Scientist: What is the target?

Colleague: A calcineurin-like phosphoesterase domain-containing protein from Bacteroidota, possibly just one domain of it.

Scientist: The target sequence is: MRKILLAFFEVFRSIMKFFLRRPVTWLADRVSSSPQQVNVDKALSELYNSIADEPGKKGPLFAFRPDEHPVIIFSDLHKGTRDGADDFAVCEENYLAALAYYNTQNFYYLNLGDSEELWENILPNVIRFNKKTFAAERAFADRRAFVKLVGNHDLYWGNDPLAPAVLKVLYNRPQKAHMGAILRAQLPDGEIDFFCTHGHQGDAQSDGNAFSKWFVSYVWGPAQTFLEINTNSPSCNDNNKTLHNQFMYQWSEKQKNLVLITGHTHQPVFNSLTHLERLYLQLEEAKDHGDNTTAEKILQEIPRRKREYNHIGPQFRSMKPSYFNAGCCCFEDGNITGIEIADGYIRLVKWTKKNGTPQREVAEEIHLVQLSAKLNA

Our starting 64-residue minibinder is: MPIEDMPIPEQIAERAKQAWEEYKRTGNERPLVKMHLAGQIYMGVSDEKEAEDILRDLLEFFDS

This is the structural model for those sequences.
């Protein structure tokens, strides 16, 4: 009788999640619709320090040499069920080709979260429709080269008491879903920490008083965790993305020898700059060097990028290269983006189909020694 | 009464009991995980035939 009750408790928990997710998600959106810099700063600092002081608890810390130990970072697949809401299905071919390429080259794979779309789907159905994709990820786990983070759409992995058992069966070995990771790069001129997390931190606002902090920590937080609810609902408009990028940059620029890498917004960011911002800087450089061919190509590209995302940060010309965003693996055109750290470089890569065949493109790159010099300037 | 002759909810409950007993006896978590996921299917999918098809497909994946 007790054992049957334990099994029914897990079924009851699933029922509660199914019926209560939407009302509690709606309430969470009202509470955290306007994230504040102080909350973001506190959340990021607490997570970073927790990993640095106690590696393995909230996430791993890996010391590595970027010219010998290659890493690929992808984020925001949103594995779905092949219906009209599944934005990953069109990207799967590029993702599988990318994983095959990186696994053949002995890359570590760090997934930044929102890998499974569990706000709209049950986990068994996501597994059922994405068997090949889980198998490709399992290939990295088999060589102990796979790190999985939790995002706001797959908080399930951090909340279900049976999640470790599910992950072990799914990946055929012990696998955790962590809150973040630190990749500590060993460079000739010192160390840089690549602090990696999903980027949904600071969703709930604290008013700074003891009751509000107590309520978030002991009442609201556990309820959201139990029900697997994102405290910052995806308002996917450009203003919310711009604001989140500003908060990530503002925190990261204040740190020493640290680069922040996130996902969450689905917008690639390289050297703290959006694609449009990079195009404007490249245009200025081409004009300064008299490279009219390059300047003309850039001028032809800018109107297209303005149609996709037309926001410019207030001081983008003077930003430190302290923040990167991996973008996503669920773009409507089937393309995916990610961050490589390999051969002493950090790169923004894009996987696209050319003549029906997935191909790797390096969109942006910077040598880590140069990056380190710019961080300290 | 054989488990196969029970209504589906009672089959799930009885198989969950068996999975828990095996986990306690041997430490094998796979039957418990299968029943945990089966519970999610039957709570999240209202059409009983659809739920059975999903469960069958999922169990084939884990047994391969």
């Amino acid at each position: 009788m007790r054992k049957i009750l334990l099994a029914f408790f897990e079924v009851f928990r699933s029922i509660m999640k199914f019926f209560l997710r939407r009302p509690v998600t709606w309430l969470a959106d009202r509470v955290s619709s306007s994230p504040q810099q102080v909350n973001v700063d506190k959340a990021l600092s607490e997570l970073y320090n927790s990993i640095a002081d106690e590696p393995g608890k909230k996430g791993p810390l890996f010391a590595f040499r970027p010219d010998e130990h290659p890493v690929i970072i992808f984020s925001d697949l949103h594995k779905g069920t092949r219906d009209g809401a599944d934005d990953f299905a069109v990207c799967e071919e590029n993702y599988l080709a990318a994983l095959a390429y990186y696994n053949t080259q002995n890359f570590y794979y760090l997934n930044l979260g929102d890998s499974e779309e569990l706000w709209e789907n049950i986990l068994p159905n996501v597994i059922r429709f994405n068997k090949k994709t889980f198998a490709a990820e399992r290939a990295f786990a088999d060589r102990r080269a796979f790190v999985k983070l939790v995002g706001n759409h797959d908080l399930y992995w951090g909340n279900d008491p049976l999640a470790p058992a599910v992950l072990k069966v799914l990946y055929n070995r012990p696998q955790k879903a962590h809150m973040g990771a630190i990749l500590r790069a060993q460079l000739p001129d010192g160390e840089i920490d690549f602090f990696c997390t999903h980027g949904h931190q600071g969703d709930a606002q604290s008013d700074g008083n003891a009751f509000s902090k107590w309520f978030v920590s002991y009442v609201w937080g556990p309820a959201q965790t139990f029900l697997e609810i994102n405290t910052n609902s995806p308002s996917c408009n450009d203003n919310n993305k711009t604001l989140h990028n500003q908060f990530m940059y503002q925190w990261s620029e204040k740190q020493k020898n640290l680069v922040l890498i996130t996902g969450h917004t689905h917008q690639p960011v390289f050297n703290s700059l959006t694609h449009l911002e990079r195009l404007y800087l490249q245009l200025e450089e081409a004009k300064d060097h008299g490279d009219n061919t390059t300047a003309e190509k850039i001028l032809q590209e800018i109107p297209r990028r303005k149609r996709e995302y037309n926001h410019i940060g207030p001081q983008f010309r003077s930003m430190k290269p302290s923040y990167f965003n991996a973008g996503c693996c669920c773009f409507e055109d089937g393309n995916i983006t990610g961050i490589e750290i390999a051969d002493g470089y950090i790169r923004l890569v894009k996987w696209t189909k050319k003549n029906g065949t997935p191909q790797r493109e390096v969109a942006e790159e910077i040598h880590l020694v140069q990056l380190s010099a710019k961080l300290n300037a | 009464m054989p488990i196969e002759d029970m209504p589906i909810p009672e089959q799930i409950a009885e198989r969950a009991k068996q999975a828990w007993e095996e986990y306690k006896r041997t430490g094998n978590e796979r039957p418990l995980v299968k029943m945990h996921l089966a519970g999610q299917i039957y709570m999240g999918v209202s059409d009983e035939k659809e739920a059975e098809d999903i469960l069958r497909d999922l169990l084939e994946f884990f047994d391969s």

Where is the site?

Colleague: On a mostly helical patch of the target, where hydrophobic P124, I127, L162 and V169 lie among charged R128, K131, D160 and K168. The binder's second and third helices face it. All structures and outcomes here come from computation, not experiment.

Scientist: How does the first change, K24->Q, alter the interaction?

Colleague: The predicted interaction is essentially unaltered. Neither side chain on this first-helix position keeps contact with the target, so we keep lysine.

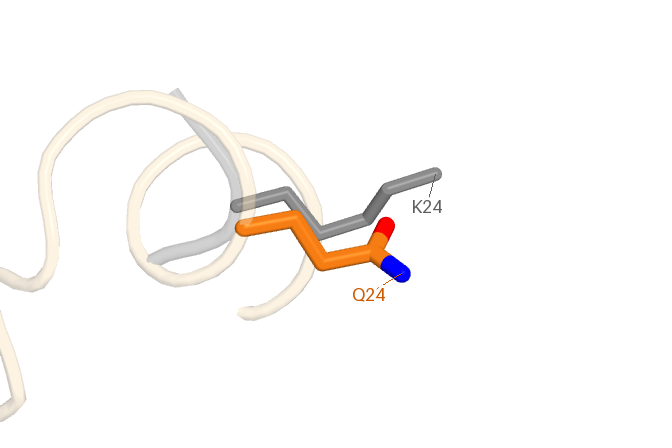
K24->Q, with no target residue near enough to draw; close-ups show old side chains gray, new ones orange and target residues blue. Each close-up shows one of several predicted models, with close polar atoms joined by dashes; the text follows the consensus of the predictions, so the two can differ.

Scientist: Does H36->Y help or hurt?

Colleague: It hurts, in the prediction. On the second helix, histidine hydrogen-bonds to target D160 and rests against L162. Tyrosine touches L162 and V166 but loses that bond, the pose shifts, and binder Q40 loses its hydrogen bond to target Y156. The larger ring probably fits poorly, so histidine stays.

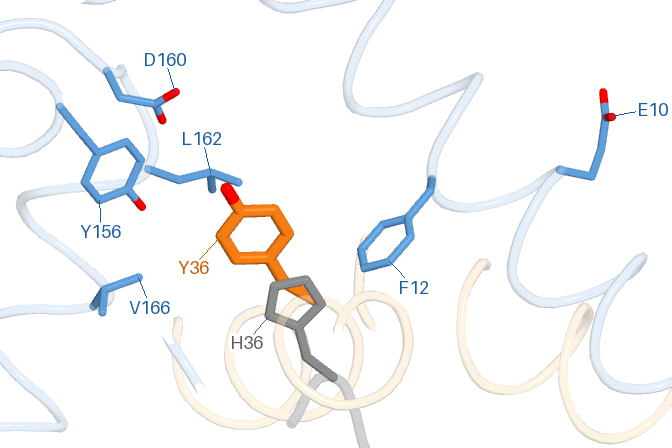
H36->Y, with target residues including Y156, D160, L162 and V166.

Scientist: Which way does affinity move with E21->D?

Colleague: Predicted affinity stays about level. Both acids sit on the first helix without engaging the target, and E21 remains.

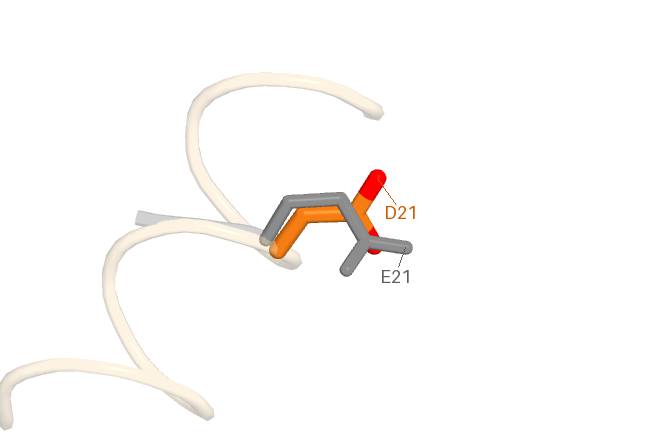
E21->D, with no target residue in drawing range.

Scientist: After F61->Y, how does the binder compare with the running best?

Colleague: It is predicted to bind better, so we carry Y61 forward. This third-helix ring still lies against target I127 and K131, and the added hydroxyl hydrogen-bonds to R138. Tyrosine plausibly suits a hydrophobic patch with a polar rim, though that bond comes and goes in later models.

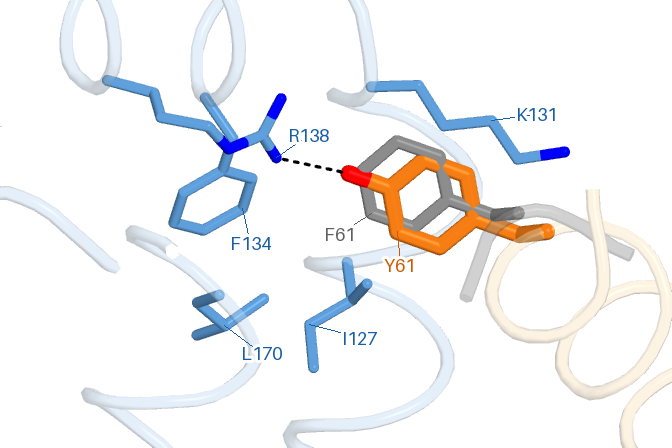
F61->Y, with target I127, K131, F134, R138 and L170.

Scientist: What does I41->T do to the interaction?

Colleague: The modelled interaction is diminished. Isoleucine on the second helix sits against target P124, while threonine only grazes I122 and P124. A smaller, more polar side chain probably covers the proline less well. We keep I41.

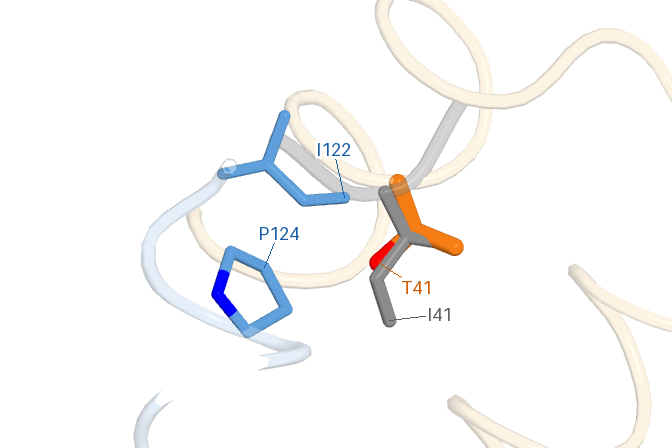
I41->T, with target I122 and P124.

Scientist: Do A38->L, E48->D and E50->L together help or hurt?

Colleague: They help greatly in the prediction, and all are carried forward. Position 38, on the second helix, and 48, on the third, have no lasting target contact before or after. L50 just brushes target R128, which E50 did not. Nearby, binder D53 gains a salt bridge to R128 and I54 settles against P124 and N125, while E29 and R30 lose some contact. The third helix may seat better, but no single change can take the credit.

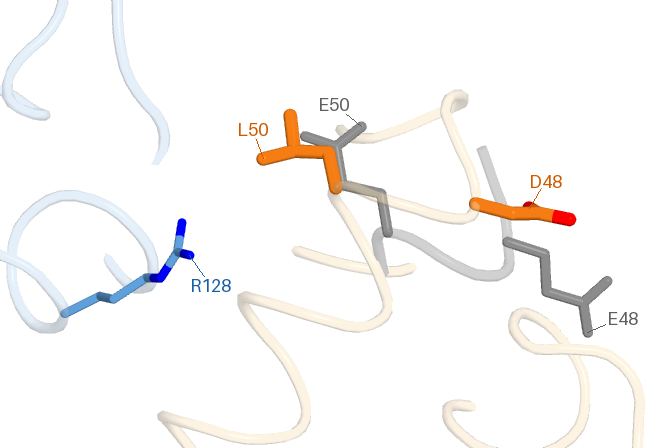
E48->D and E50->L, with target R128.

Scientist: Where does L32->V take the affinity?

Colleague: Sharply downward, as computed, so leucine stays. Both side chains meet target L162 from the second helix, though the bridge from binder D53 to target R128 disappears. The contacts hardly explain so large a drop; valine's shorter reach or lower helix propensity may matter.

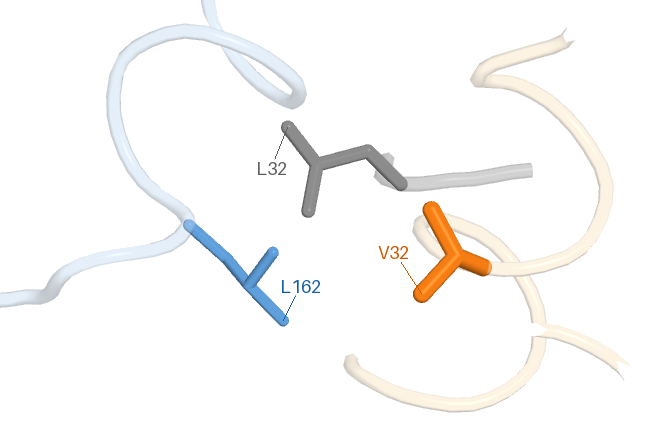
L32->V, with target L162.

Scientist: How does F62->L compare with the running best?

Colleague: It is expected to bind comparably. Phenylalanine, late in the third helix, leans on target V169. Leucine scarcely reaches it, but binder R30 gains contact with V169, and Y61 with R138 and L170, perhaps compensating. We retain F62.

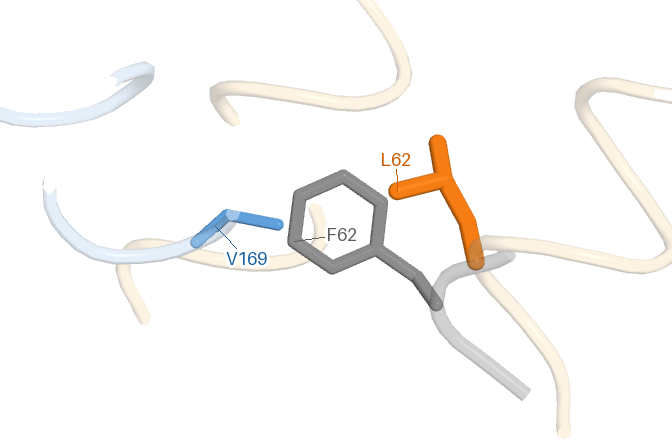
F62->L, with target V169.

Scientist: How does L32->G affect the interaction?

Colleague: The predicted interaction is greatly diminished. Glycine gives up the contact with target L162, and the hydrogen bonds from binder H36 and Q40 to target D160 and Y156 vanish too. Taken with valine, this suggests the position needs leucine's reach and helical preference. L32 stays.

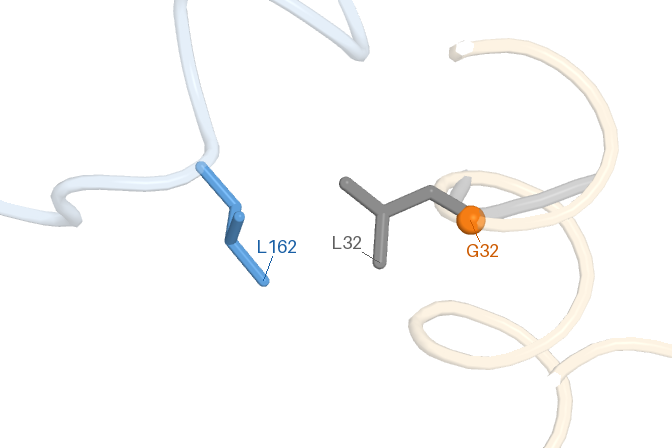
L32->G, with target L162.

Scientist: Is F62->P a help or a hindrance?

Colleague: A major hindrance, the model says, so F62 remains. Proline loses touch with target V169, and binder Q40 loses its bond to target Y156. Since leucine is tolerated with little contact, distortion of the helix is a likelier cause than losing the ring.

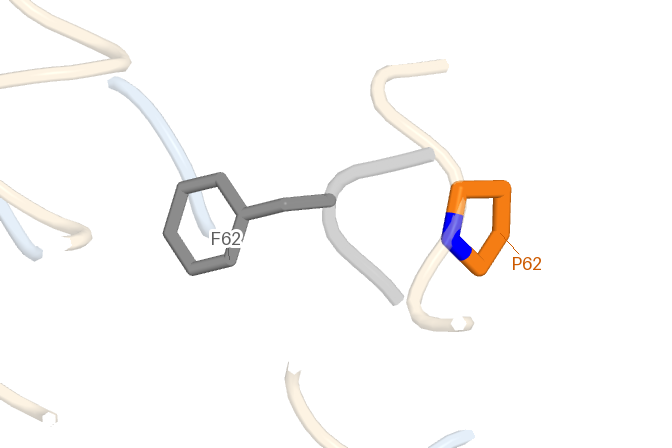
F62->P, with no target residue close enough to show.

Scientist: Which direction does affinity go with R30->F, I41->F and L50->P?

Colleague: Far downward in the prediction, and we keep none. Beforehand, I41 rests on target P124, while R30 and L50 skim V169 and R128. The variant cannot be placed reliably, so its contacts are unknown. Proline could disrupt the third helix, or the rings could crowd the interface, but these effects cannot be separated.

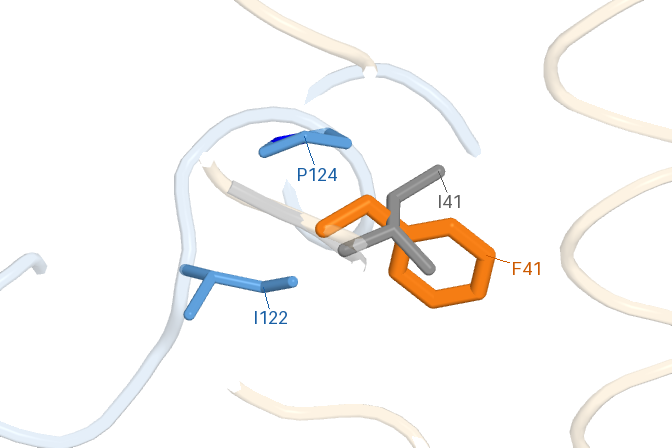
I41->F, with the variant laid onto the earlier design's pose beside target I122 and P124.

Scientist: With R15->Y, how does the binder stand against the running best?

Colleague: It is predicted to bind better, and Y15 is carried forward. Neither residue on the first helix holds a target contact, so the contacts don't explain the gain.

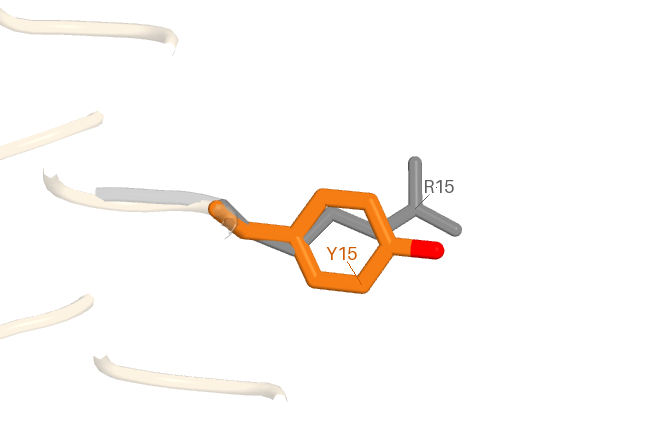
R15->Y, with no target residue near enough to draw.

Scientist: What happens to the interaction with E29->K?

Colleague: Its computed strength is about the same. On the second helix, E29 forms a salt bridge with target K168, while lysine makes no lasting contact. Binder H36 loses its bond to target D160, and Q40 switches from target Y156 to the backbone of L123. The bridge seems dispensable, perhaps because it is exposed to water, but we keep E29.

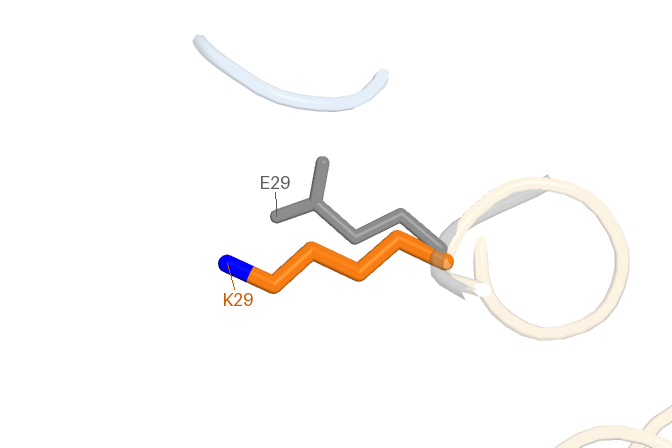
E29->K, with no target residue in drawing range.

Scientist: Does D57->Y help or hurt?

Colleague: It is predicted to hurt. On the third helix, aspartate touches target R128 and forms a salt bridge with K131. Tyrosine lies against I127 and R128 but cannot pair charges. The pose shifts, and binder D53 loses its bridge to R128. This basic patch appears to prefer an acid, so D57 stays.

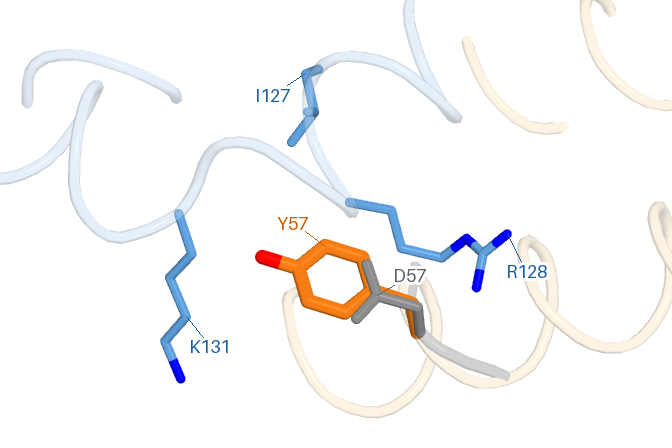
D57->Y, with target I127, R128 and K131.

Scientist: Which way does affinity move with Y15->R, L50->E and Y61->F?

Colleague: Downward, by prediction, so these reversions are dropped. Position 15 still has no target contact. L50 brushes target N125 and R128, but E50 only N125. F61 keeps target I127 and V169 but loses K131. Binder D57 trades its bridge with K131 for R128, and binder R56 comes near that same positive R128. The result agrees with the earlier rounds without isolating any change.

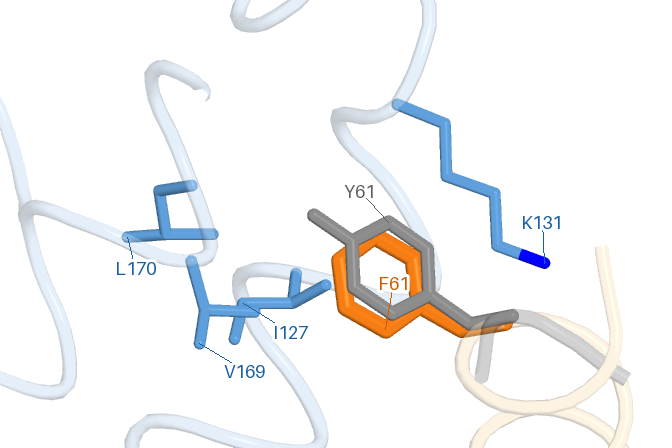
Y61->F, with target I127, K131, V169 and L170.

Scientist: Which design is best overall?

Colleague: The one carrying R15->Y, A38->L, E48->D, E50->L and F61->Y. It is predicted to bind far better than the start, with a confidently modelled interface.

Its sequence is: MPIEDMPIPEQIAEYAKQAWEEYKRTGNERPLVKMHLLGQIYMGVSDDKLAEDILRDLLEYFDS

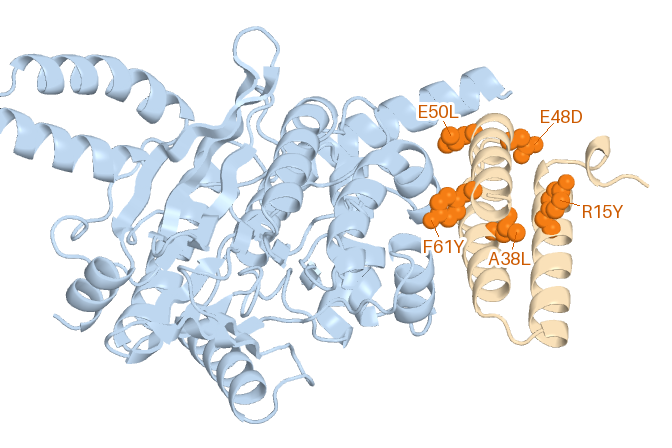
The final complex, with the target pale blue, the binder pale orange and side chains that differ from the start as orange spheres.

Scientist: So what does this target want from a binder?

Colleague: The predictions favor hydrophobic side chains bordered by polar partners. On the binder's second helix, that means L32 against target L162, V33 against A165, V166 and V169, and L37 and I41 around P124, with H36 and Q40 hydrogen-bonding to D160 and Y156.

On the third helix, they favor I54 against target P124 and N125, acids at 53 and 57 facing R128 and K131, tyrosine at 61 over I127, K131 and V169, and phenylalanine or leucine at 62. Y15 is favored for unclear reasons, and L38, D48 and L50 only as a group. Positions 21, 24 and 29 tolerate the changes tried.

The predictions argue against shrinking L32 or I41, putting tyrosine at 36 or 57, and placing proline in the third helix.